Mutations in a minibinder directed at a glutathione S-transferase family protein

Target, a glutathione S-transferase family protein: MLLIGVNRSPYTRRVAMTLNIYRIPFEQRQLSGFGNRAEVRASNPLGRIPALVLDSGETLIDSDAIVDHLDETYGGDRPLTPRSGADRRAVLKVAAMMMGACEKCLHAAYEGNHRPPEKVHQPWIDDCMAQAAALTSRLAEQPFFEVAEP

Starting minibinder: MKNKSSKKNWGLVIVIFFSFAHWIQQEIDDLENSDDDDDDGKKRKKKRRQQKKKILIKLFKVFAKL

Folding the sequences together gives this model.
């Protein structure tokens, strides 16, 4: 398998960790959607990382979809995500809130890091960081984190 | 006894935590280093960086409770 993406990307790391947990051998090309746009778009029409090229030659895109495929195919009796029911919904809800908070932080970082300084929209950055803080507070208060069923 | 039929596997959440924890730590480190290199160190720019760092530390602490 070929993993396309840079290790600085948390989405790329998510796929790499899943591959390692399932002990799937893979090679990696350290490509960024910012510095290697044409080459990334050859594998992913969205121009985003990560992308995973399967041994069949099929290319999967989007870290959620890639991890879901690995879970389905290699997860066996104990996948990273429960396969059905209320347990699956609970895990996916927490995961979505975590991913949402992280995405807001990433959007703020991209605006600050990848635009000319005079074009940076600081109120938008501040709003992204405030949304991340709000999501973080909601995560800390979620009953899904309680160990009520030891 | 009951660990087999109804136990939640939080593996997805754990992987998300570790994947973003490294990114959060890298962003905190970059914020500290960038402030040191800015000769025009504006007080407002430094305060914004400290506020951003505080939010990222809080996010890391919440994720670590998972």
């Amino acid at each position: 398998m070929l993993l396309i993406g840079v290790n600085r990307s948390p989405y790329t790391r998510r796929v790499a960790m899943t591959l390692n947990i399932y002990r799937i051998p893979f090679e990696q090309r350290q490509l960024s959607g910012f510095g290697n746009r044409a080459e990334v778009r050859a594998s992913n029409p969205l121009g985003r990382i990560p992308a995973l090229v399967l041994d069949s030659g099929e290319t999967l895109i989007d870290s959620d979809a890639i991890v879901d495929h690995l879970d389905e195919t290699y997860g066996g009796d104990r996948p990273l995500t429960p396969r059905s029911g209320a347990d699956r919904r609970a895990v996916l809800k927490v995961a979505a809130m975590m991913m949402g908070a992280c995405e807001k932080c990433l959007h703020a970082a991209y605006e600050g890091n990848h635009r000319p300084p005079e074009k940076v929209h600081q109120p938008w950055i501040d709003d992204c960081m405030a949304q991340a803080a709000a999501l973080t507070s909601r995560l800390a208060e979620q009953p899904f984190f309680e160990v009520a069923e030891p | 006894m009951k660990n087999k039929s109804s136990k939640k596997n939080w593996g997805l959440v754990i992987v998300i935590f570790f994947s973003f924890a490294h990114w959060i730590q890298q962003e905190i480190d970059d914020l500290e280093n960038s402030d040191d290199d800015d000769d025009d160190g504006k007080k407002r720019k430094k305060k914004r960086r400290q506020q951003k760092k505080k939010i990222l530390i809080k996010l890391f602490k919440v994720f670590a409770k998972l």

All complex structures and effects on binding were computed predictions rather than measurements.

Design 1. Asparagine was put in place of Lys58, which lay in the binder's second helix, rested against target Thr136 and hydrogen-bonded to target Ser137. Much tighter binding was computed for this mutation, and the design became the running best. Asn58 touched both target residues and hydrogen-bonded to Thr136, while binder Phe20 exchanged target Pro10 and Tyr11 for Ala101 and Cys105. The short, neutral amide may have let the helices seat better.

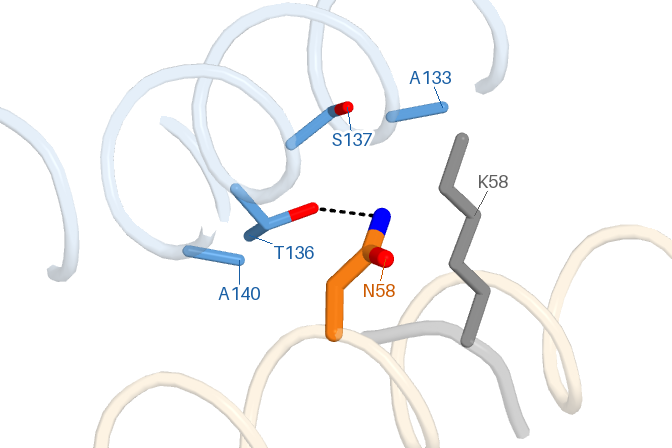
Asparagine (orange) in place of Lys58 (gray), with target Ala133, Thr136, Ser137 and Ala140 (blue). Here and below, any dashes link polar atoms that lie close in one sampled model; the text goes by what most predictions agree on, which may be fewer bonds.

Design 2. With Asn58 carried forward, alanine was put in place of Ser19, a first-helix residue that touched target Pro10 and Arg14 and hydrogen-bonded to the latter's backbone. Introducing it left the predicted affinity about the same. Ala19 lay against target Pro10 and Arg13, suggesting that a small side chain sufficed without the hydroxyl.

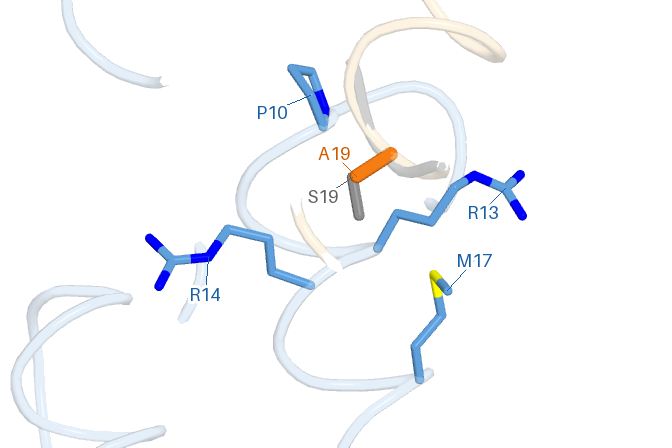
Alanine in place of Ser19, with target Pro10, Arg13 and Arg14.

Design 3. Tyrosine was put in place of Val15, asparagine in place of Phe20 and leucine in place of Val62. On the target, Val15 had contacted Arg14, Met17 and Leu80; Phe20 had met Ala101, Cys102 and Cys105; and Val62 had met Leu139, Ala140 and Phe144. Predicted binding deteriorated sharply, and the binder could not be placed reliably. Losing the nonpolar ring or crowding either valine site could have been responsible.

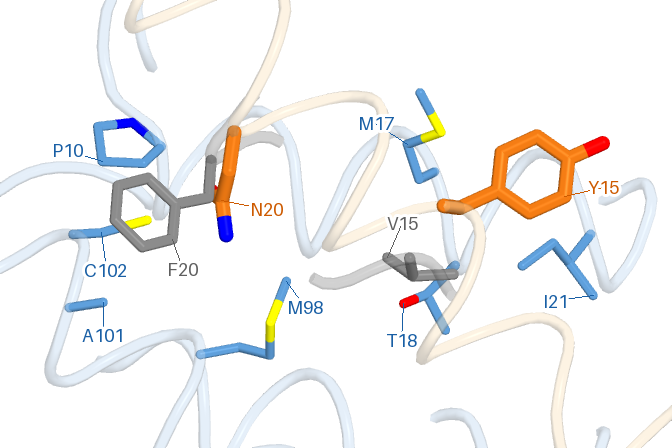
Tyrosine in place of Val15 and asparagine in place of Phe20, with target Met17, Ala101 and Cys102.

Design 4. Phenylalanine was put in place of Leu12, which sat early in the first helix against target Leu80, Val91 and Ala95. Against the running best, the computed outcome was flat. Phe12 kept the backbone hydrogen bond with target Leu80 and reached target Val67 and Met99, but binder Ile16 and Ser19 lost interactions with target Arg14, perhaps offsetting the gain.

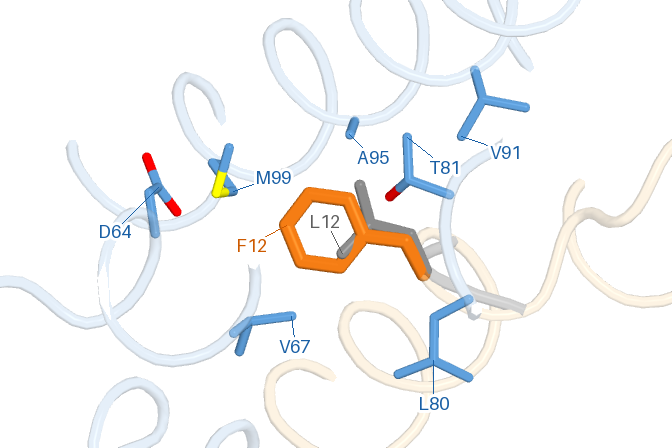
Phenylalanine in place of Leu12, with target Val67, Leu80, Ala95 and Met99.

Design 5. Alanine was put in place of His22, a first-helix residue hydrogen-bonded to target Arg13. The result was no appreciable shift in predicted binding. Ala22 still touched that arginine, so the hydrogen bond probably contributed little.

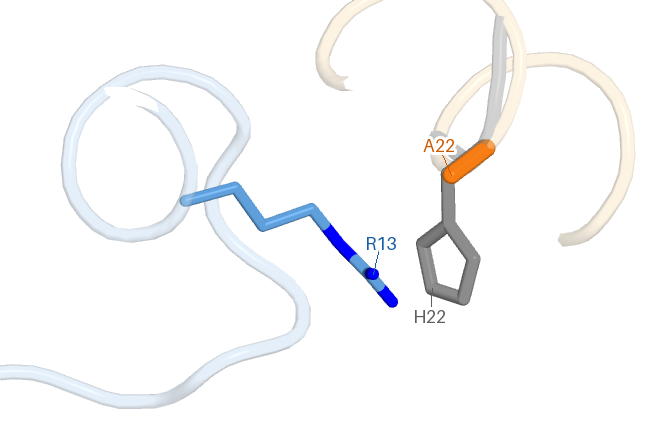
Alanine in place of His22, with target Arg13.

Design 6. Isoleucine was put in place of Lys7, a residue of the N-terminal loop with no consistent target contact. Essentially unaltered binding was computed. Ile7 reached target Asp87, Val91 and Phe145, but binder Lys8 lost its salt bridge to Asp87, so the loop appeared to trade one interaction for another.

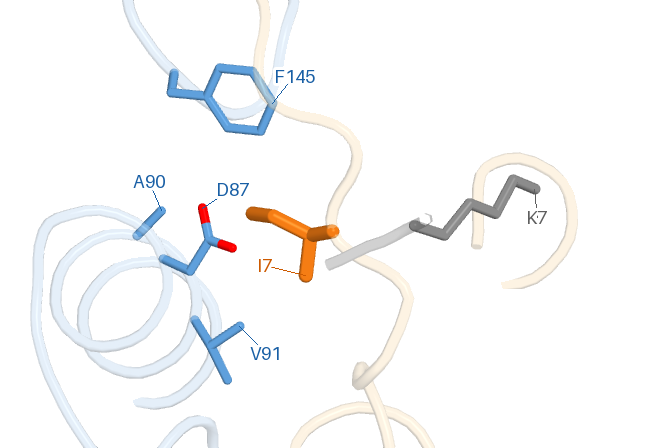
Isoleucine in place of Lys7, with target Asp87, Val91 and Phe145 and the earlier binder superposed on the new pose.

Design 7. Aspartate was put in place of Lys8, tyrosine in place of His22 and glutamine in place of Asp30. Lys8 and Asp30 had formed salt bridges with target Asp87 and Arg8, respectively, and His22 had bonded to target Arg13. Introducing the three roughly preserved the predicted affinity. Asp8 only grazed target Pro79, Tyr22 leaned on target Arg13, and Gln30 hydrogen-bonded to target Arg8. Neither salt bridge seemed essential.

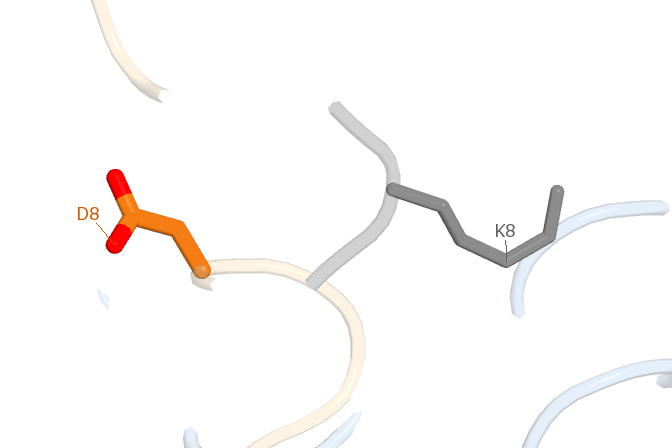
Aspartate in place of Lys8, with the earlier binder superposed on the new pose and no target residue near enough to draw.

Design 8. Isoleucine was put in place of Lys65, which ended the second helix, touched target Phe144 and hydrogen-bonded to the backbone of target Leu139, Ala140 and Gln142. Modelled binding remained comparable. Ile65 lay against target Ala140, Gln142 and Phe145, and this packing may have compensated for the lost bonds.

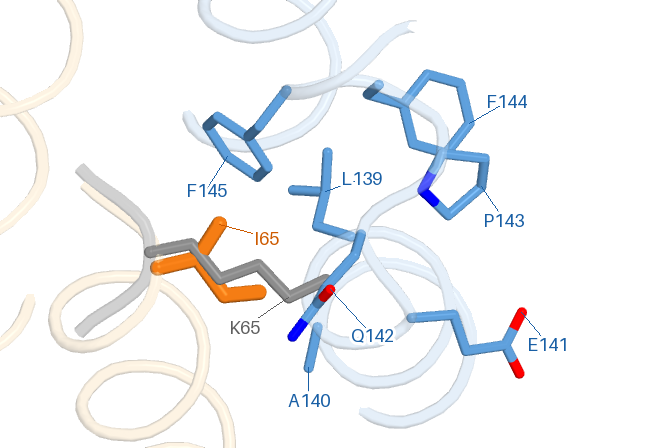
Isoleucine in place of Lys65, with target Ala140, Gln142 and Phe145.

Design 9. Lysine was put in place of Asn9, valine in place of Ile55 and threonine in place of Val62. Asn9 had bonded to the backbone of target Pro79, Ile55 had touched target Cys105, Ala132 and Ala133, and Val62 had touched target Leu139, Ala140 and Phe144. Relative to the running best, the computed outcome was strongly negative. The binder shifted, with Lys9 taking over the salt bridge to target Asp87, Val55 meeting target Met129 and Ala133, and Thr62 exchanging target Phe144 for Thr136. A hydroxyl may have been ill suited to the nonpolar site of residue 62, although that mutation was not isolated.

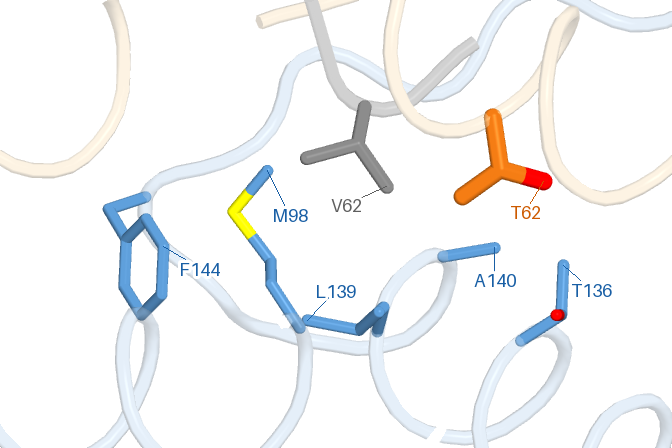
Threonine in place of Val62, with target Thr136, Leu139, Ala140 and Phe144.

Design 10. Tyrosine was put in place of Leu12, aspartate in place of Ser19 and alanine in place of Leu59. Leu12 had contacted target Leu80, Val91 and Ala95, Ser19 had bonded to target Arg14, and Leu59 had brushed target Met98 and Thr136. What followed was a large decline in predicted binding. Tyr12 hydrogen-bonded to target Arg14, Asp19 lacked the serine's bond, and Ala59 made no lasting contact. Burial of polar groups or a gap left by Leu59 might have been the cause.

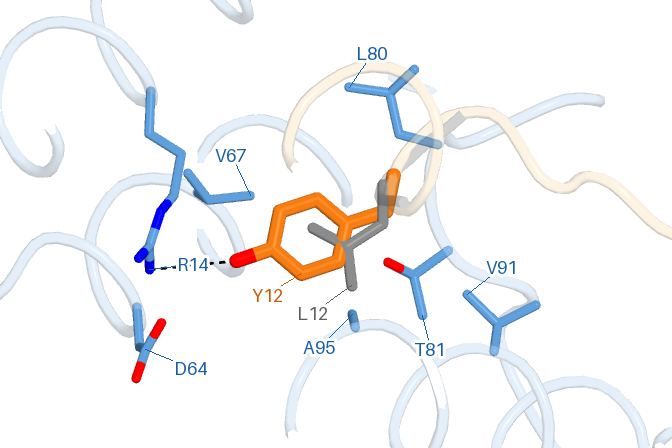
Tyrosine in place of Leu12, with target Arg14, Val67, Leu80 and Ala95.

Design 11. Tryptophan was put in place of His22, the hydrogen-bonding partner of target Arg13. Computed binding was little altered. Trp22 spanned target Arg8 and Arg13, while binder Gln26 lost contact with Arg8. Since alanine had also been tolerated, size seemed to matter little here.

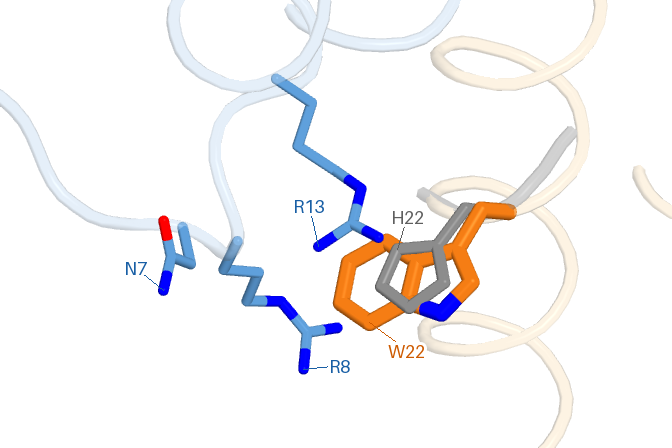
Tryptophan in place of His22, with target Asn7, Arg8 and Arg13.

Design 12. Arginine was put in place of Lys52, a second-helix residue in marginal contact with target Met129. Introducing it greatly lowered the predicted affinity. Arg52 engaged that methionine more fully, but binder Leu12, Ser19 and Phe20 lost packing against target Leu80, Pro10 and Ala101, respectively. As the charge was unchanged, the bulkier guanidinium group may have disturbed the binder's seating.

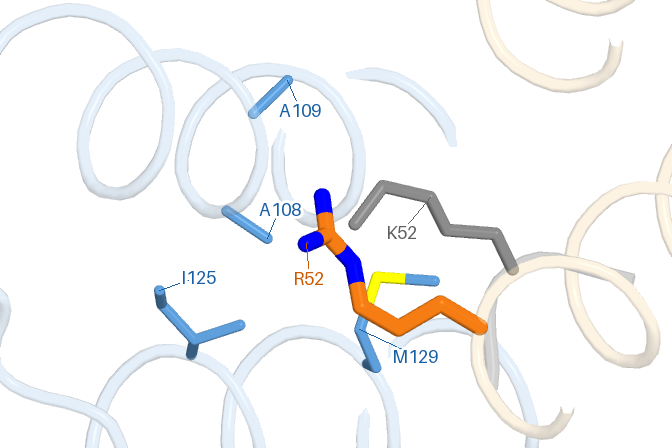
Arginine in place of Lys52, with target Ile125 and Met129 and the earlier binder superposed on the new pose.

Design 13. Leucine was put in place of Ile16, proline in place of Leu59 and glutamate in place of Lys65. Ile16 had nestled among target Arg14, Ala95, Met98 and Met99, Leu59 had grazed target Met98 and Thr136, and Lys65 had bonded to the target backbone around Ala140. Predicted binding deteriorated severely, and no dependable arrangement emerged. Proline probably disrupted the second helix, though the other mutations could have contributed.

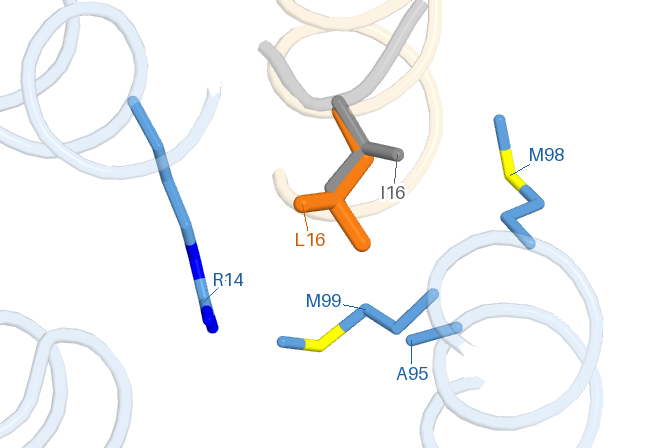
Leucine in place of Ile16, with target Arg14, Ala95, Met98 and Met99.

Design 14. Arginine was put in place of Lys8, tyrosine in place of Phe18 and glutamate in place of His22, whose main target partners had been Asp87, Met17 and Arg13, respectively. Compared with the running best, the computed outcome was strongly unfavorable. Each new residue kept that partner, but binder Gly11 lost its backbone hydrogen bond with target Leu80, and binder Phe20 left target Ala101 and Cys105. The contacts at the mutated sites did not explain so large an effect.

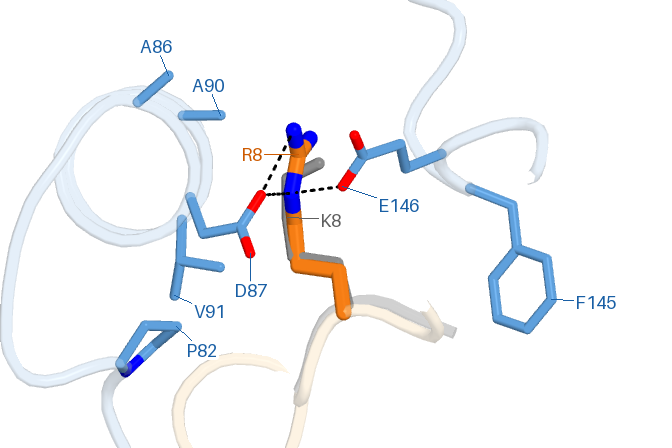
Arginine in place of Lys8, with target Asp87, Val91 and Phe145.

Design 15. Glutamate was put in place of Leu59, which lightly touched target Met98 and Thr136. This produced a steep decline in predicted binding, leaving the binder's position uncertain. Despite its sparse contacts, the leucine probably occupied a sheltered, nonpolar space where a charge was costly.

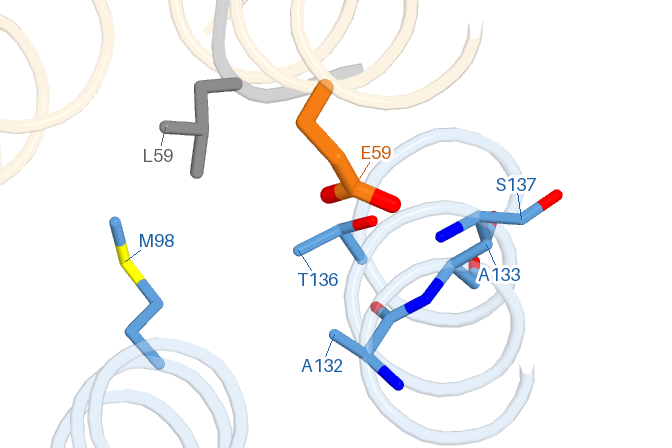
Glutamate in place of Leu59, superposed on the earlier design's pose, with target Met98 and Thr136.

Design 16. Lysine was put in place of Asn9, phenylalanine in place of Trp23 and valine in place of Ile55. Asn9 had bonded to target Pro79, Trp23 had covered target Arg8, Pro10, Cys105, Leu106 and Ala109, and Ile55 had met target Cys105, Ala132 and Ala133. Nearly unchanged binding was computed. Lys9 formed salt bridges with target Asp87 and Glu146, Phe23 retained target Pro10, Cys105 and Leu106, and Val55 kept the isoleucine's partners. Tolerance of Lys9 and Val55 here pointed to Thr62 as the likely liability in design 9.

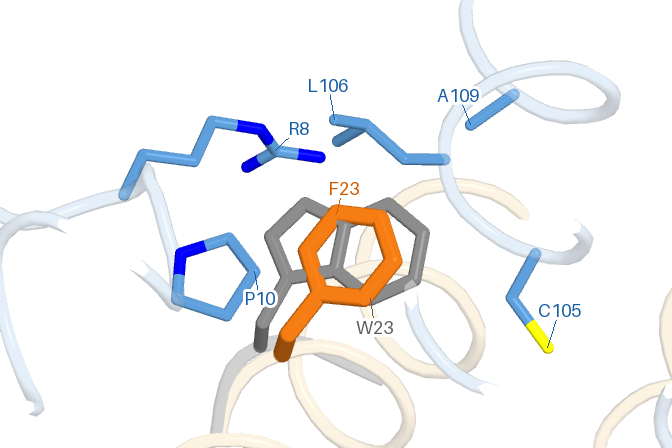
Phenylalanine in place of Trp23, with target Pro10, Cys105 and Leu106.

Design 17. Leucine was put in place of Phe17, a first-helix residue that only skimmed target Met98. Introducing it markedly lowered the expected affinity. Leu17 made the same faint contact, which left the result unexplained locally. Binder Phe20, Glu27 and Lys47 lost interactions with target Ala101, Asn113 and Asp126, respectively, so the ring may have supported the binder's own shape.

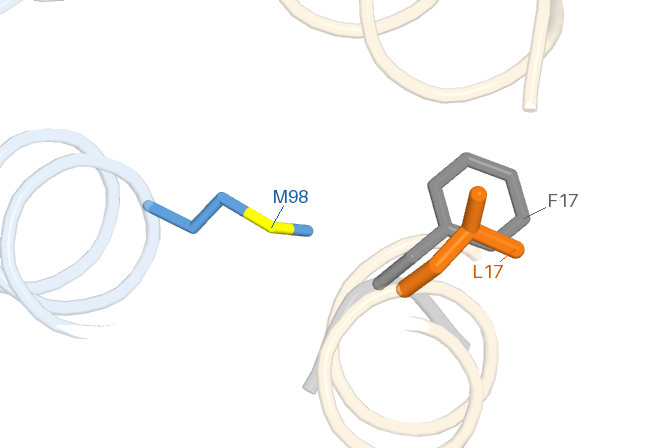
Leucine in place of Phe17, with target Met98.

Design 18. Histidine was put in place of Gln51, tyrosine in place of Lys65 and methionine in place of Leu66. Gln51 had bonded to target Asp126 and touched target Met129, Lys65 had bonded to the target backbone, and Leu66 had rested on target Phe144. Modelled binding deteriorated. His51 touched target Met129 and Ala130 without the hydrogen bond, Tyr65 merely brushed target Ala140 and Gln142, and Met66 had no stable partner. Unlike in design 8, little new packing appeared to offset the lost bonds.

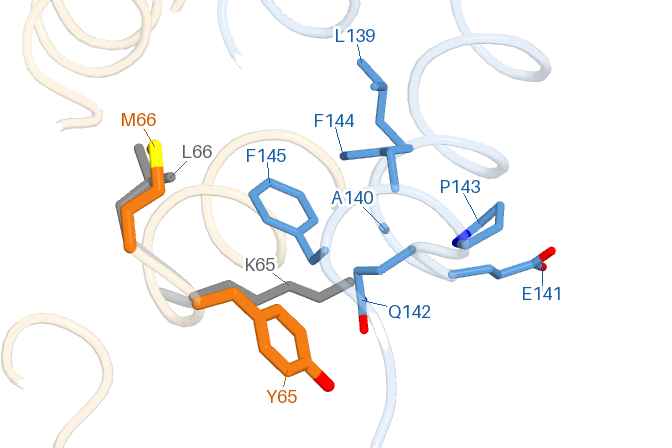
Tyrosine in place of Lys65 and methionine in place of Leu66, with target Ala140, Gln142 and Phe144.

Design 19. Valine was put in place of Gly41, leucine in place of Lys52 and valine in place of Ile55, all in the second helix. Gly41 had lacked a regular target partner, Lys52 had grazed target Met129, and Ile55 had met target Cys105, Ala132 and Ala133. The computed outcome was positive for binding, and this design became the running best. Leu52 packed against target Met129, Val55 kept the same partners and Val41 gained none. Binder Arg48 traded its hydrogen bond to target Gln122 for bonds to target Asn113 and the Ala108 backbone, and binder Asn58 added one to the backbone of target Ala133. Leucine plausibly suited the nonpolar methionine better than lysine or arginine, but none of these mutations was tested alone.

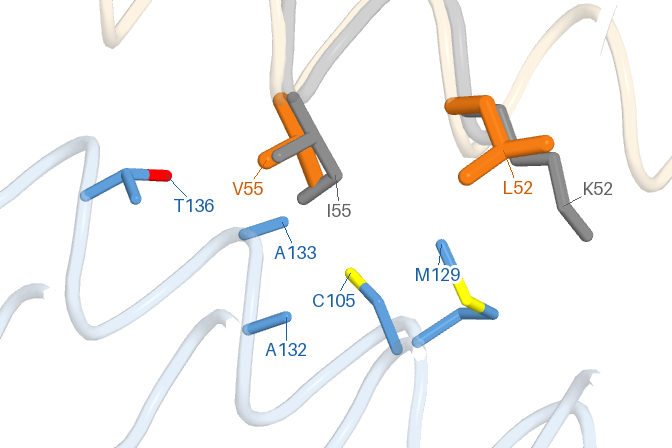
Valine in place of Ile55 and leucine in place of Lys52, with target Cys105, Met129, Ala132 and Ala133.

Design 19 was the best overall. It carried Val41, Leu52, Val55 and Asn58, had a confidently modelled interface, and was predicted to bind far better than the starting minibinder.

Final sequence: MKNKSSKKNWGLVIVIFFSFAHWIQQEIDDLENSDDDDDDVKKRKKKRRQQLKKVLINLFKVFAKL

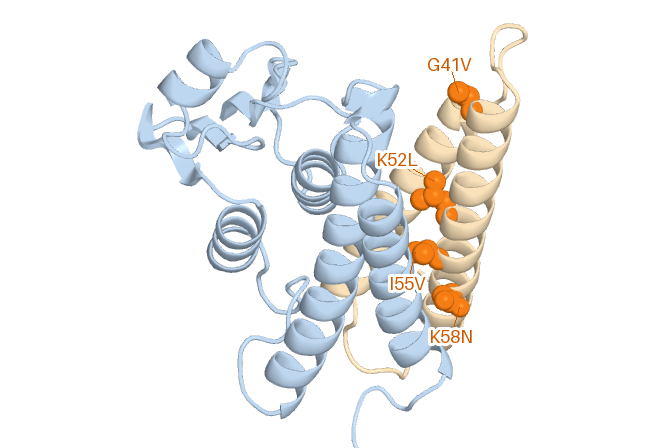
The final complex, with the target in pale blue, the binder in pale orange and side chains that differ from the start as orange spheres.

The predictions favored a binder presenting a largely nonpolar face across two helices. In the first, Leu12, Val13, Val15 and Ile16 supplied aliphatic packing around target Leu80, Ala95 and Met98, and the aromatic Phe20 and Trp23 covered the surface around target Cys105. Phenylalanine was tolerated at binder positions 12 and 23, and a small side chain at 19. In the second helix, the clearest gain came from asparagine at 58, beside target Thr136 and Ser137. The favored design surrounded it with aliphatic residues at 52, 55, 59 and 62, along the target surface from Met129 to Phe144. Binder positions 7, 8, 9, 22, 30 and 65 accepted some substitutions without predicted benefit.

The predictions argued against arginine at binder position 52, glutamate at 59 and leucine in place of Phe17, all sites where light contact with the target concealed a strong sensitivity to mutation. Less certainly, because these came only in combinations, they disfavored polar residues at 20 and 62, alanine or proline at 59, and giving up the hydrogen bonds of Gln51 and Lys65 without compensating packing.